The target is a helix-turn-helix domain-containing protein from Mycobacterium.

Target sequence: MPEVTYVTTSQIASLARVDSSAVRTWVKKKKLKPAITTPGGHYRFEATDVASLLSMDISDVEAAASVDAAS

Starting minibinder sequence: MEEEEEDDAIRDIRRDIKRNIRRKIRIGKRLAAAEDADGEIRRRIDELERVLDGSEDGDSAAFSRLMAEFAELIDVLKRGGERRLLRIFVN

Structure prediction before any mutation:
């Protein structure tokens, strides 16, 4: 897939089995960098970065992003 | 000679995740004992602890195995209707 898949703070928290506040703390401490911050202040992260962080296959991360049923 | 700050940041995040899992194991063991939980549940919590103990910093394969084992425990708890234990491990 040449396109960039994005995941949210909530999806990272679900994959990592932590509370979303922990993910926001990682961003605040500059340990995790969002690719995009939306106008509403919500973070978006590249699936490749998240796959690397969590030592997961990127297809598993992309599957989590598509579970929203909006696809 | 660029510092590997991203690798250090990933290591720090994974240590946070592991610390959280160890805390959940400690609390979960006490609750499982207090509720006289099924032997399979007790064995799986012990297995999760063994996998965590063997997960060294920087070992991505071991970390992935840890997260998979954690997901298996959650699935078993859901199937068994273990609501109180599930609450500990999910959040």
């Amino acid at each position: 897939m040449p396109e960039v898949t994005y995941v949210t703070t909530s999806q990272i928290a679900s994959l990592a089995r932590v509370d979303s506040s922990a993910v926001r703390t990682w961003v605040k401490k500059k340990k995790l960098k969002p690719a995009i911050t939306t106008p509403g202040g919500h973070y978006r992260f590249e699936a490749t970065d998240v796959a690397s962080l969590l030592s997961m296959d990127i297809s598993d991360v992309e599957a989590a992003a598509s579970v929203d049923a909006a696809s | 000679m660029e510092e590997e700050e991203e690798d250090d940041a990933i290591r720090d995040i994974r240590r946070d995740i592991k610390r959280n899992i160890r805390r959940k194991i400690r609390i979960g063991k006490r609750l499982a004992a207090a509720e006289d939980a099924d032997g399979e549940i007790r064995r799986r919590i012990d297995e999760l602890e063994r996998v965590l103990d063997g997960s060294e910093d920087g070992d991505s394969a071991a970390f992935s195995r840890l997260m998979a084992e954690f997901a298996e425990l959650i699935d078993v708890l859901k199937r068994g209707g273990e609501r109180r234990l599930l609450r500990i491990f999910v959040n």

Every structure here is a computed model of binder and target together, and every outcome is a prediction from those models, not a measurement.

## Trial 1

What happens if the binder's alanine 9 goes to asparagine, isoleucine 13 to threonine and phenylalanine 63 to tryptophan? The variant scores far below the starting design, which remains the current lead. Binder Ile13 originally nestles against target Trp26, Lys31 and Leu53, and a smaller, polar threonine may suit that patch poorly. No reliable complex emerges to check this.

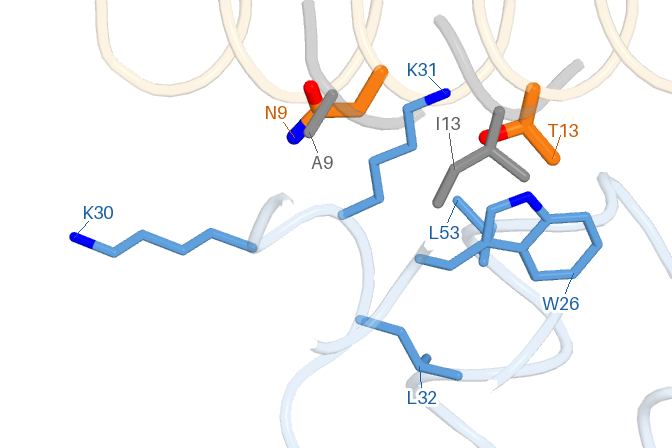
Isoleucine 13 to threonine and alanine 9 to asparagine, with old side chains gray, new ones orange, and target residues, including Trp26 and Lys31, blue. In every panel, a dashed line is a polar contact in that particular model; some don't hold up in repeat predictions, and the text doesn't count them.

## Trial 2

How about isoleucine 17 to arginine, asparagine 20 to tyrosine and alanine 61 to isoleucine? These edits are predicted to weaken binding greatly. The new arginine loses isoleucine's contact with target Trp26, while the tyrosine lies along target Arg17, Val18 and Asp19. The binder shifts and gives up packing against target Lys31 and Leu53, which may outweigh its gains.

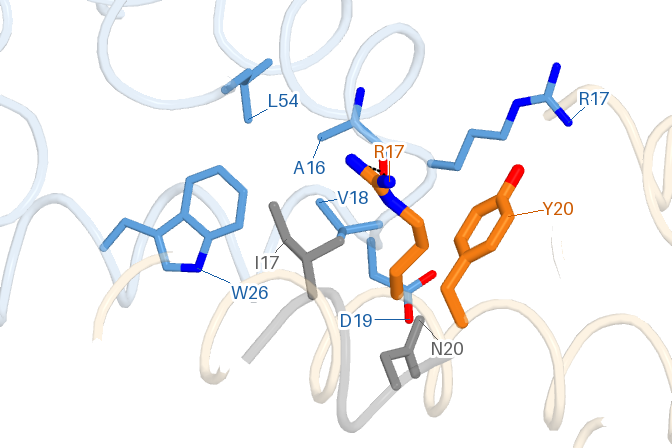
Isoleucine 17 to arginine and asparagine 20 to tyrosine, near target Ala16 through Asp19 and Trp26.

## Trial 3

Where do phenylalanine 63 to tryptophan, phenylalanine 70 to tyrosine and glutamate 72 to isoleucine leave us? The calculation strongly disfavors them and cannot place the binder with confidence. Binder Phe63 normally rests on target Leu54, where tryptophan may be too bulky.

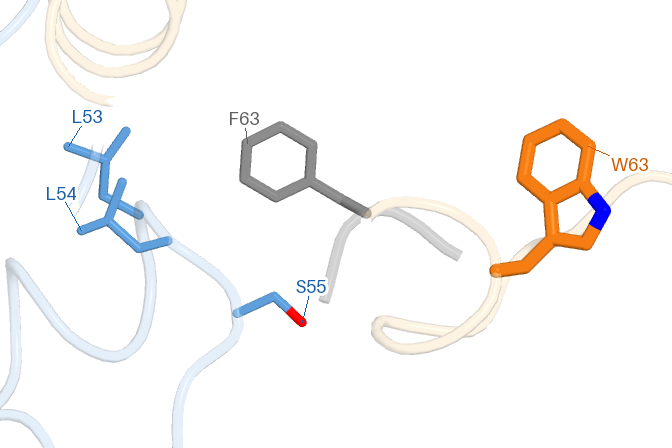
Phenylalanine 63 to tryptophan, overlaid on the earlier pose beside target Leu54.

## Trial 4

What of aspartate 12 to proline, isoleucine 13 to aspartate and phenylalanine 63 to isoleucine? The set is predicted to be severely damaging, with no trustworthy pose. Proline cannot keep the salt bridge to target Lys31 and may distort the first helix, while the new aspartate would bring charge into a greasy patch.

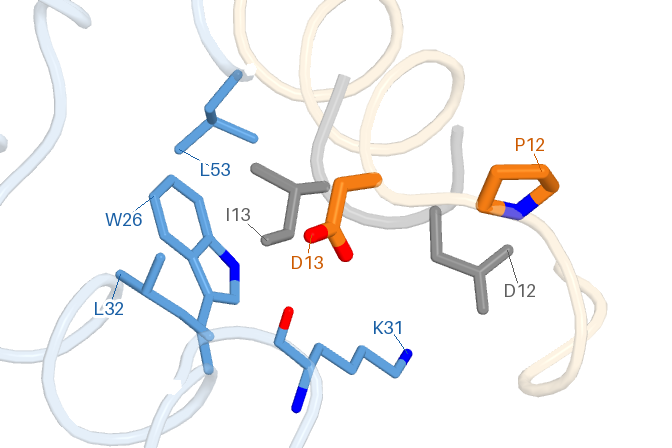
Isoleucine 13 to aspartate and aspartate 12 to proline, overlaid on the earlier pose near target Trp26 and Lys31.

## Trial 5

How do arginine 14 to lysine and phenylalanine 70 to tryptophan fare? They score far below the current lead. Binder Arg14 hydrogen-bonds to the backbone of target Ser52 and Leu53, whereas lysine bonds to target Ser55, perhaps because it lacks arginine's branched tip. The tryptophan still meets target Arg17, but binder Lys24 and Ser60 lose hydrogen bonds, so either edit could be responsible.

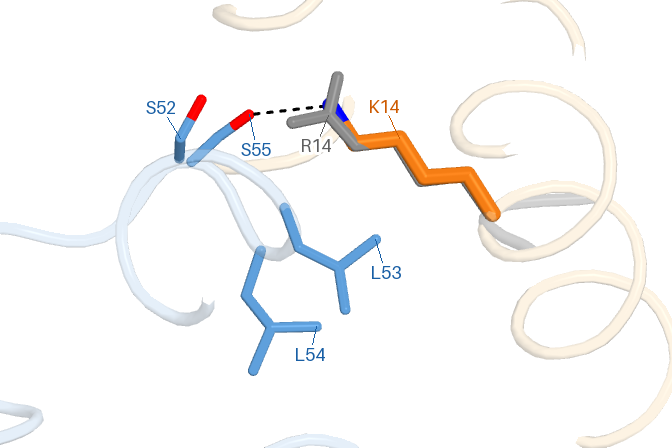
Arginine 14 to lysine, beside target Ser52 through Ser55.

## Trial 6

What would you expect from isoleucine 13 to leucine with serine 64 to threonine? The pair is computed to be highly unfavorable, and no dependable complex forms. Side-chain shape may matter, either where binder Ile13 meets target Trp26 or where binder Ser64 meets target Ser55.

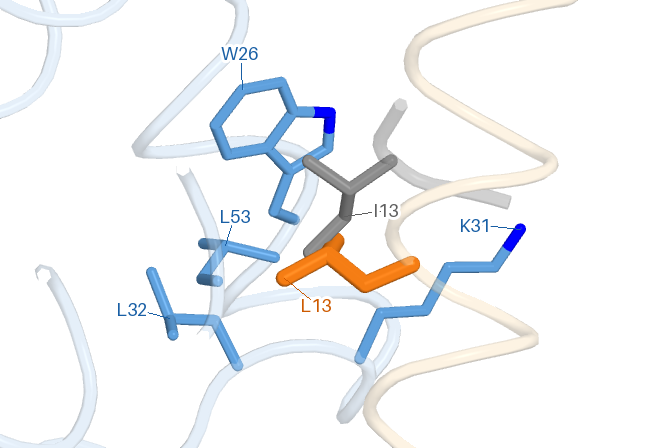
Isoleucine 13 to leucine, among target Trp26, Lys31, Leu32 and Leu53.

## Trial 7

And isoleucine 13 to glutamate, arginine 14 to histidine and lysine 24 to glutamine? Binding is predicted to weaken sharply, leaving the pose uncertain. The likely cost is disturbing a hydrophobic contact along with both basic side chains that hydrogen-bond to the target's backbone.

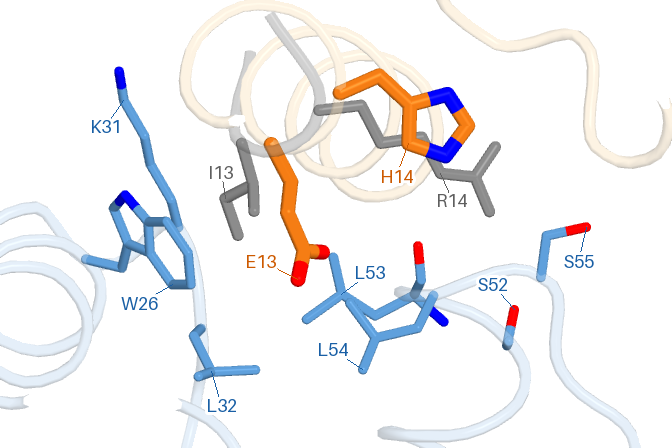
Isoleucine 13 to glutamate and arginine 14 to histidine, overlaid on the earlier pose near target Trp26, Ser52 and Leu53.

## Trial 8

What follows from aspartate 8 to glutamine and serine 64 to alanine? The calculation favors the pair, and this variant becomes the current lead. Binder position 8 has no lasting target contact either way, and alanine gives up serine's hydrogen bond to target Ser55. Binder Ser60 also loses its bond there, but binder Arg14 gains one, and binder Ile13 reaches target Leu32. The first helix may settle better, though neither edit can be credited alone.

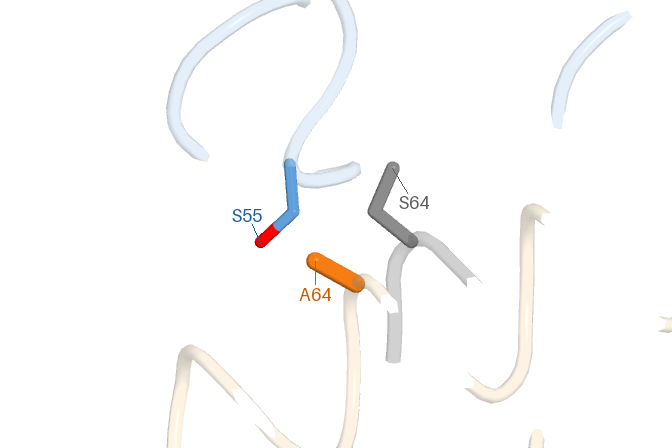
Serine 64 to alanine, beside target Ser55.

## Trial 9

Which way do phenylalanine 63 to glutamate, alanine 64 to methionine and isoleucine 74 to methionine take us? They score far below the current lead. Binder position 63 trades packing on target Leu54 for a salt bridge to target Arg17. The binder moves, and its Asn20 and Phe70 lose interactions with that arginine, apparently a poor exchange.

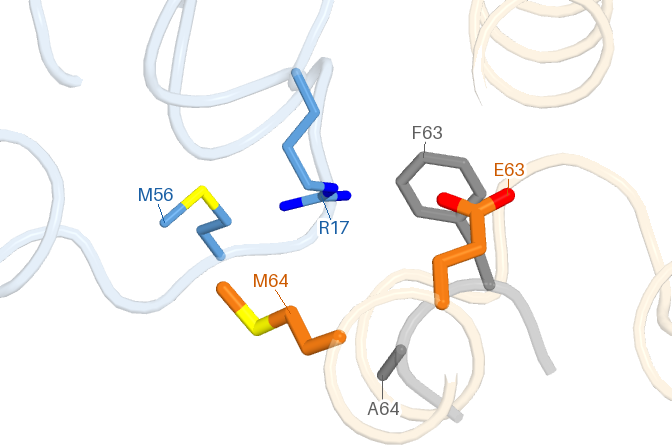
Phenylalanine 63 to glutamate and alanine 64 to methionine, near target Arg17 and Met56, with the old binder overlaid on the new pose.

## Trial 10

What about isoleucine 10 to threonine, asparagine 20 to serine and methionine 67 to proline? They are predicted to be tolerated, without displacing the current lead. Threonine still touches target Leu53, and serine keeps the hydrogen bond to target Arg17's backbone. Proline meets target Met56, but the contacts do not explain why a helix accepts it.

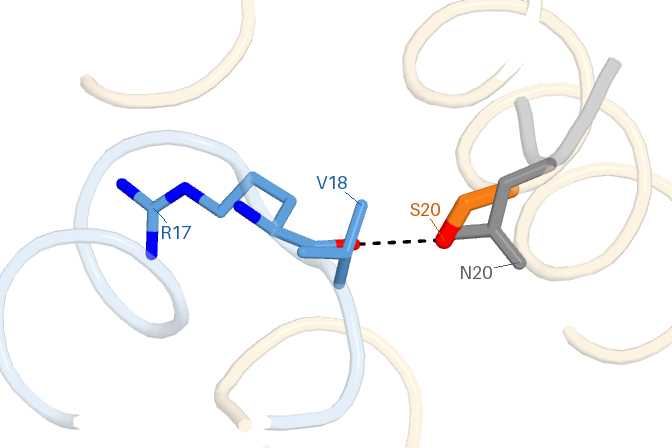
Asparagine 20 to serine, beside target Arg17 and Val18.

## Trial 11

How does the design respond to isoleucine 10 to leucine and isoleucine 13 to alanine? The pair is heavily disfavored, with no convincing pose. Both isoleucines lean on target Leu53, and alanine is probably too small to span the patch from there to target Trp26.

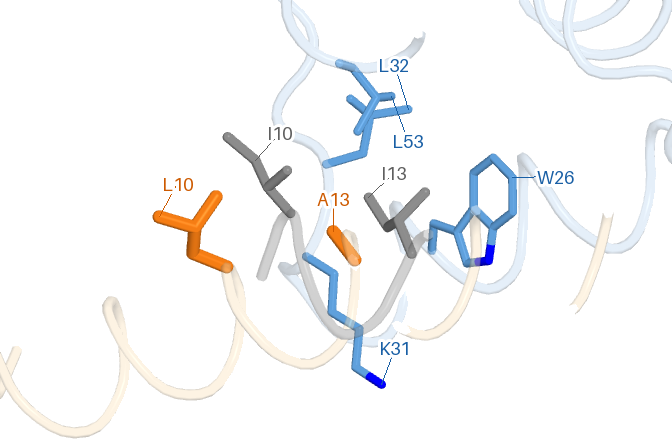
Isoleucine 13 to alanine and isoleucine 10 to leucine, overlaid on the earlier pose near target Trp26 and Leu53.

## Trial 12

What if lysine 24 goes to arginine, serine 60 to threonine and phenylalanine 70 to arginine? This is computed to be very unfavorable. Binder Phe70 lies against target Arg17, so a positive charge there could be repelled, although the modelled pose is too uncertain to tell.

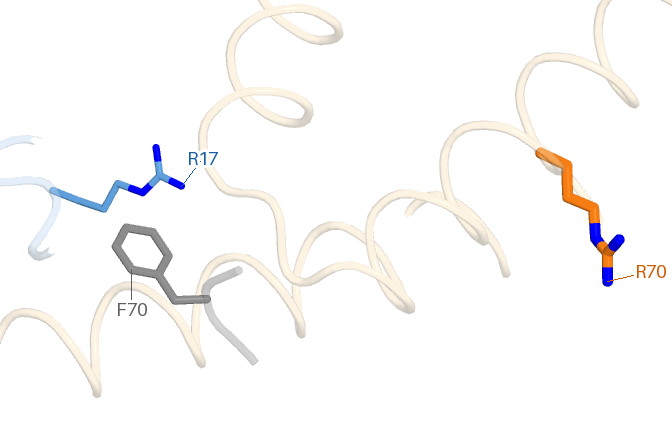
Phenylalanine 70 to arginine, overlaid on the earlier pose beside target Arg17.

## Trial 13

Where would you place asparagine 20 to threonine with alanine 71 to glutamine? It scores below the current lead. Threonine keeps contact with target Val18 but, unlike serine, drops the hydrogen bond to target Arg17's backbone. The glutamine finds no steady partner. The binder also shifts, and its Phe63 and Phe70 lose their packing, which may add to the cost.

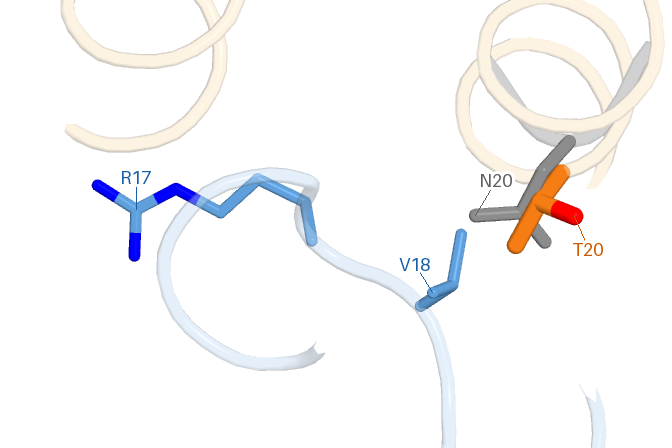
Asparagine 20 to threonine, beside target Arg17 and Val18.

## Trial 14

What comes of alanine 9 to asparagine, serine 60 to asparagine and phenylalanine 70 to tyrosine? They are predicted to strengthen binding, and all three enter the current lead. Binder Asn9 and Tyr70 retain contact with target Lys31 and Arg17, respectively. The gain may come from binder Asn60's backbone bonding to target Ser55 and binder Met67 settling onto target Ala16. Binder Asn9 and Tyr70 appear in trials 1 and 3, respectively, so suspicion there falls more on their companion edits.

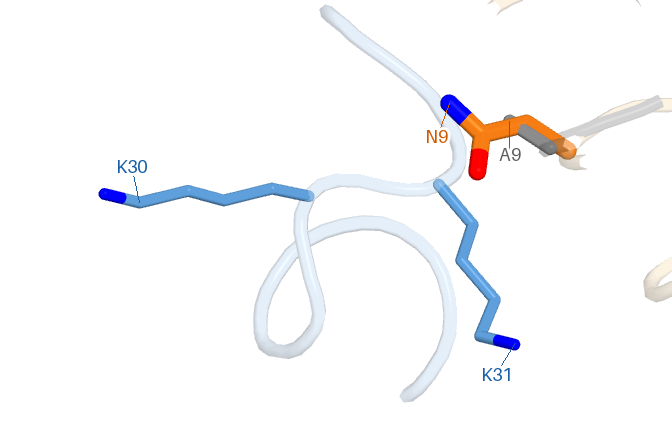
Alanine 9 to asparagine, beside target Lys30 and Lys31.

## Trial 15

How about aspartate 12 to tyrosine, aspartate 16 to leucine and alanine 64 to histidine? The variant scores about level with the current lead, which stays. Removing the aspartates costs a salt bridge to target Lys31 and a hydrogen bond to target Trp26, while histidine bonds to target Ser55's backbone. Either these changes offset each other or they matter little.

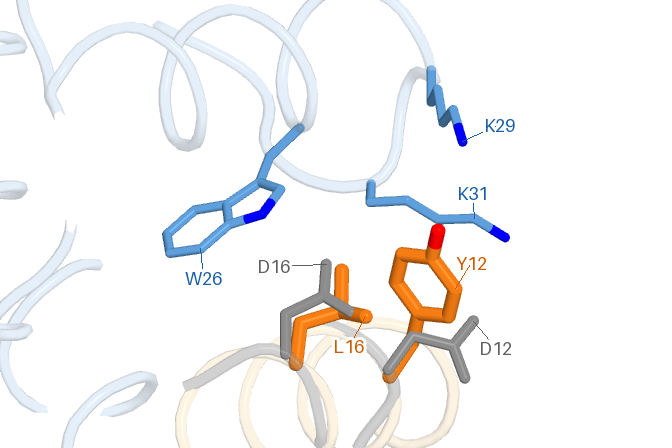
Aspartate 12 to tyrosine and aspartate 16 to leucine, near target Trp26, Lys29 and Lys31.

## Trial 16

What do alanine 71 to glutamine and valine 76 to leucine bring? They are computed to be roughly neutral and are not kept. Glutamine now hydrogen-bonds to target Arg17, while leucine stays off the interface. An extra bond may gain little when water could satisfy the same groups.

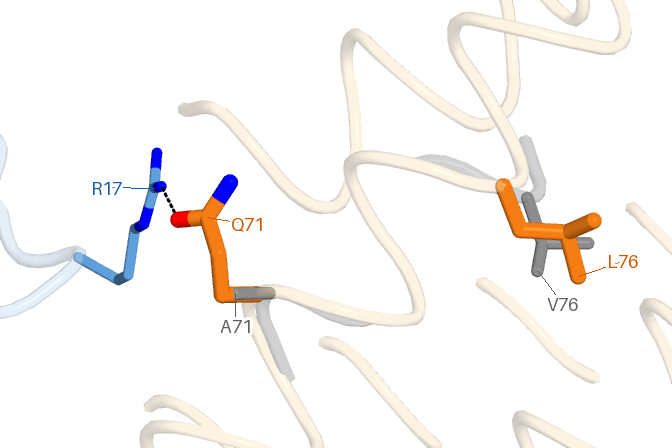
Alanine 71 to glutamine and valine 76 to leucine, shown with target Arg17.

## Trial 17

How do asparagine 9 to valine and phenylalanine 63 to methionine compare? They are predicted to be very damaging, so the current lead stands. Valine still touches target Lys31, but methionine contacts target Ser55 instead of Leu54. Losing the ring against that leucine seems the likelier cause.

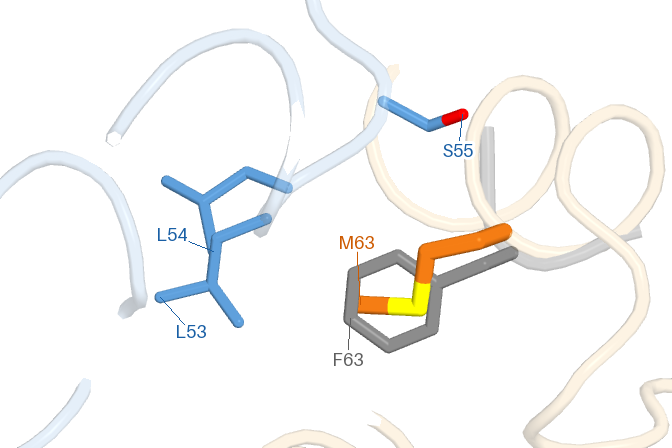
Phenylalanine 63 to methionine, beside target Leu53, Leu54 and Ser55.

## What the target wants

The best design carries the edits of trials 8 and 14 and scores far above the start, with a confidently modelled interface.

Final sequence: MEEEEEDQNIRDIRRDIKRNIRRKIRIGKRLAAAEDADGEIRRRIDELERVLDGSEDGDNAAFARLMAEYAELIDVLKRGGERRLLRIFVN

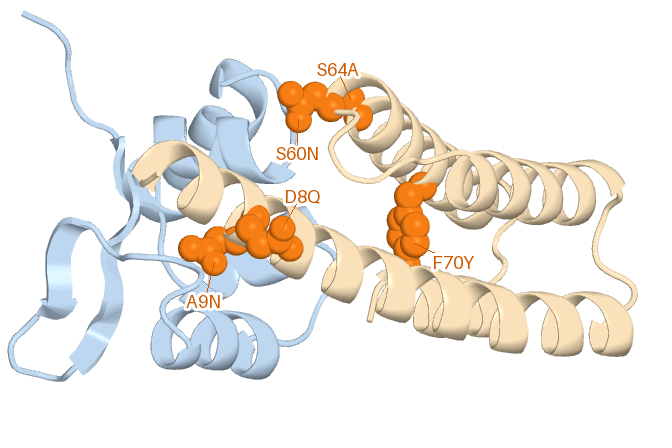
The final complex, with the target pale blue, the binder pale orange and side chains changed from the start as orange spheres.

On the binder's first helix, the predictions favor hydrophobic Ile13 against target Trp26, Lys31 and Leu53, and Ile17 against target Ala16 and Trp26. They also favor hydrogen bonds to the target's backbone from binder Arg14, Asn20 and Lys24, with serine tolerated at 20. On the third helix, they favor binder Phe63 against target Leu54 and phenylalanine or tyrosine at 70 against target Arg17. Binder positions 10, 12, 16 and 67 appear more forgiving.

The predictions argue against replacing binder Ile13 or Phe63, even with similar residues, and against adding charge at binder positions 17 or 70. Every such variant scores far lower, though each carries several edits, so the blame on any single position remains an inference.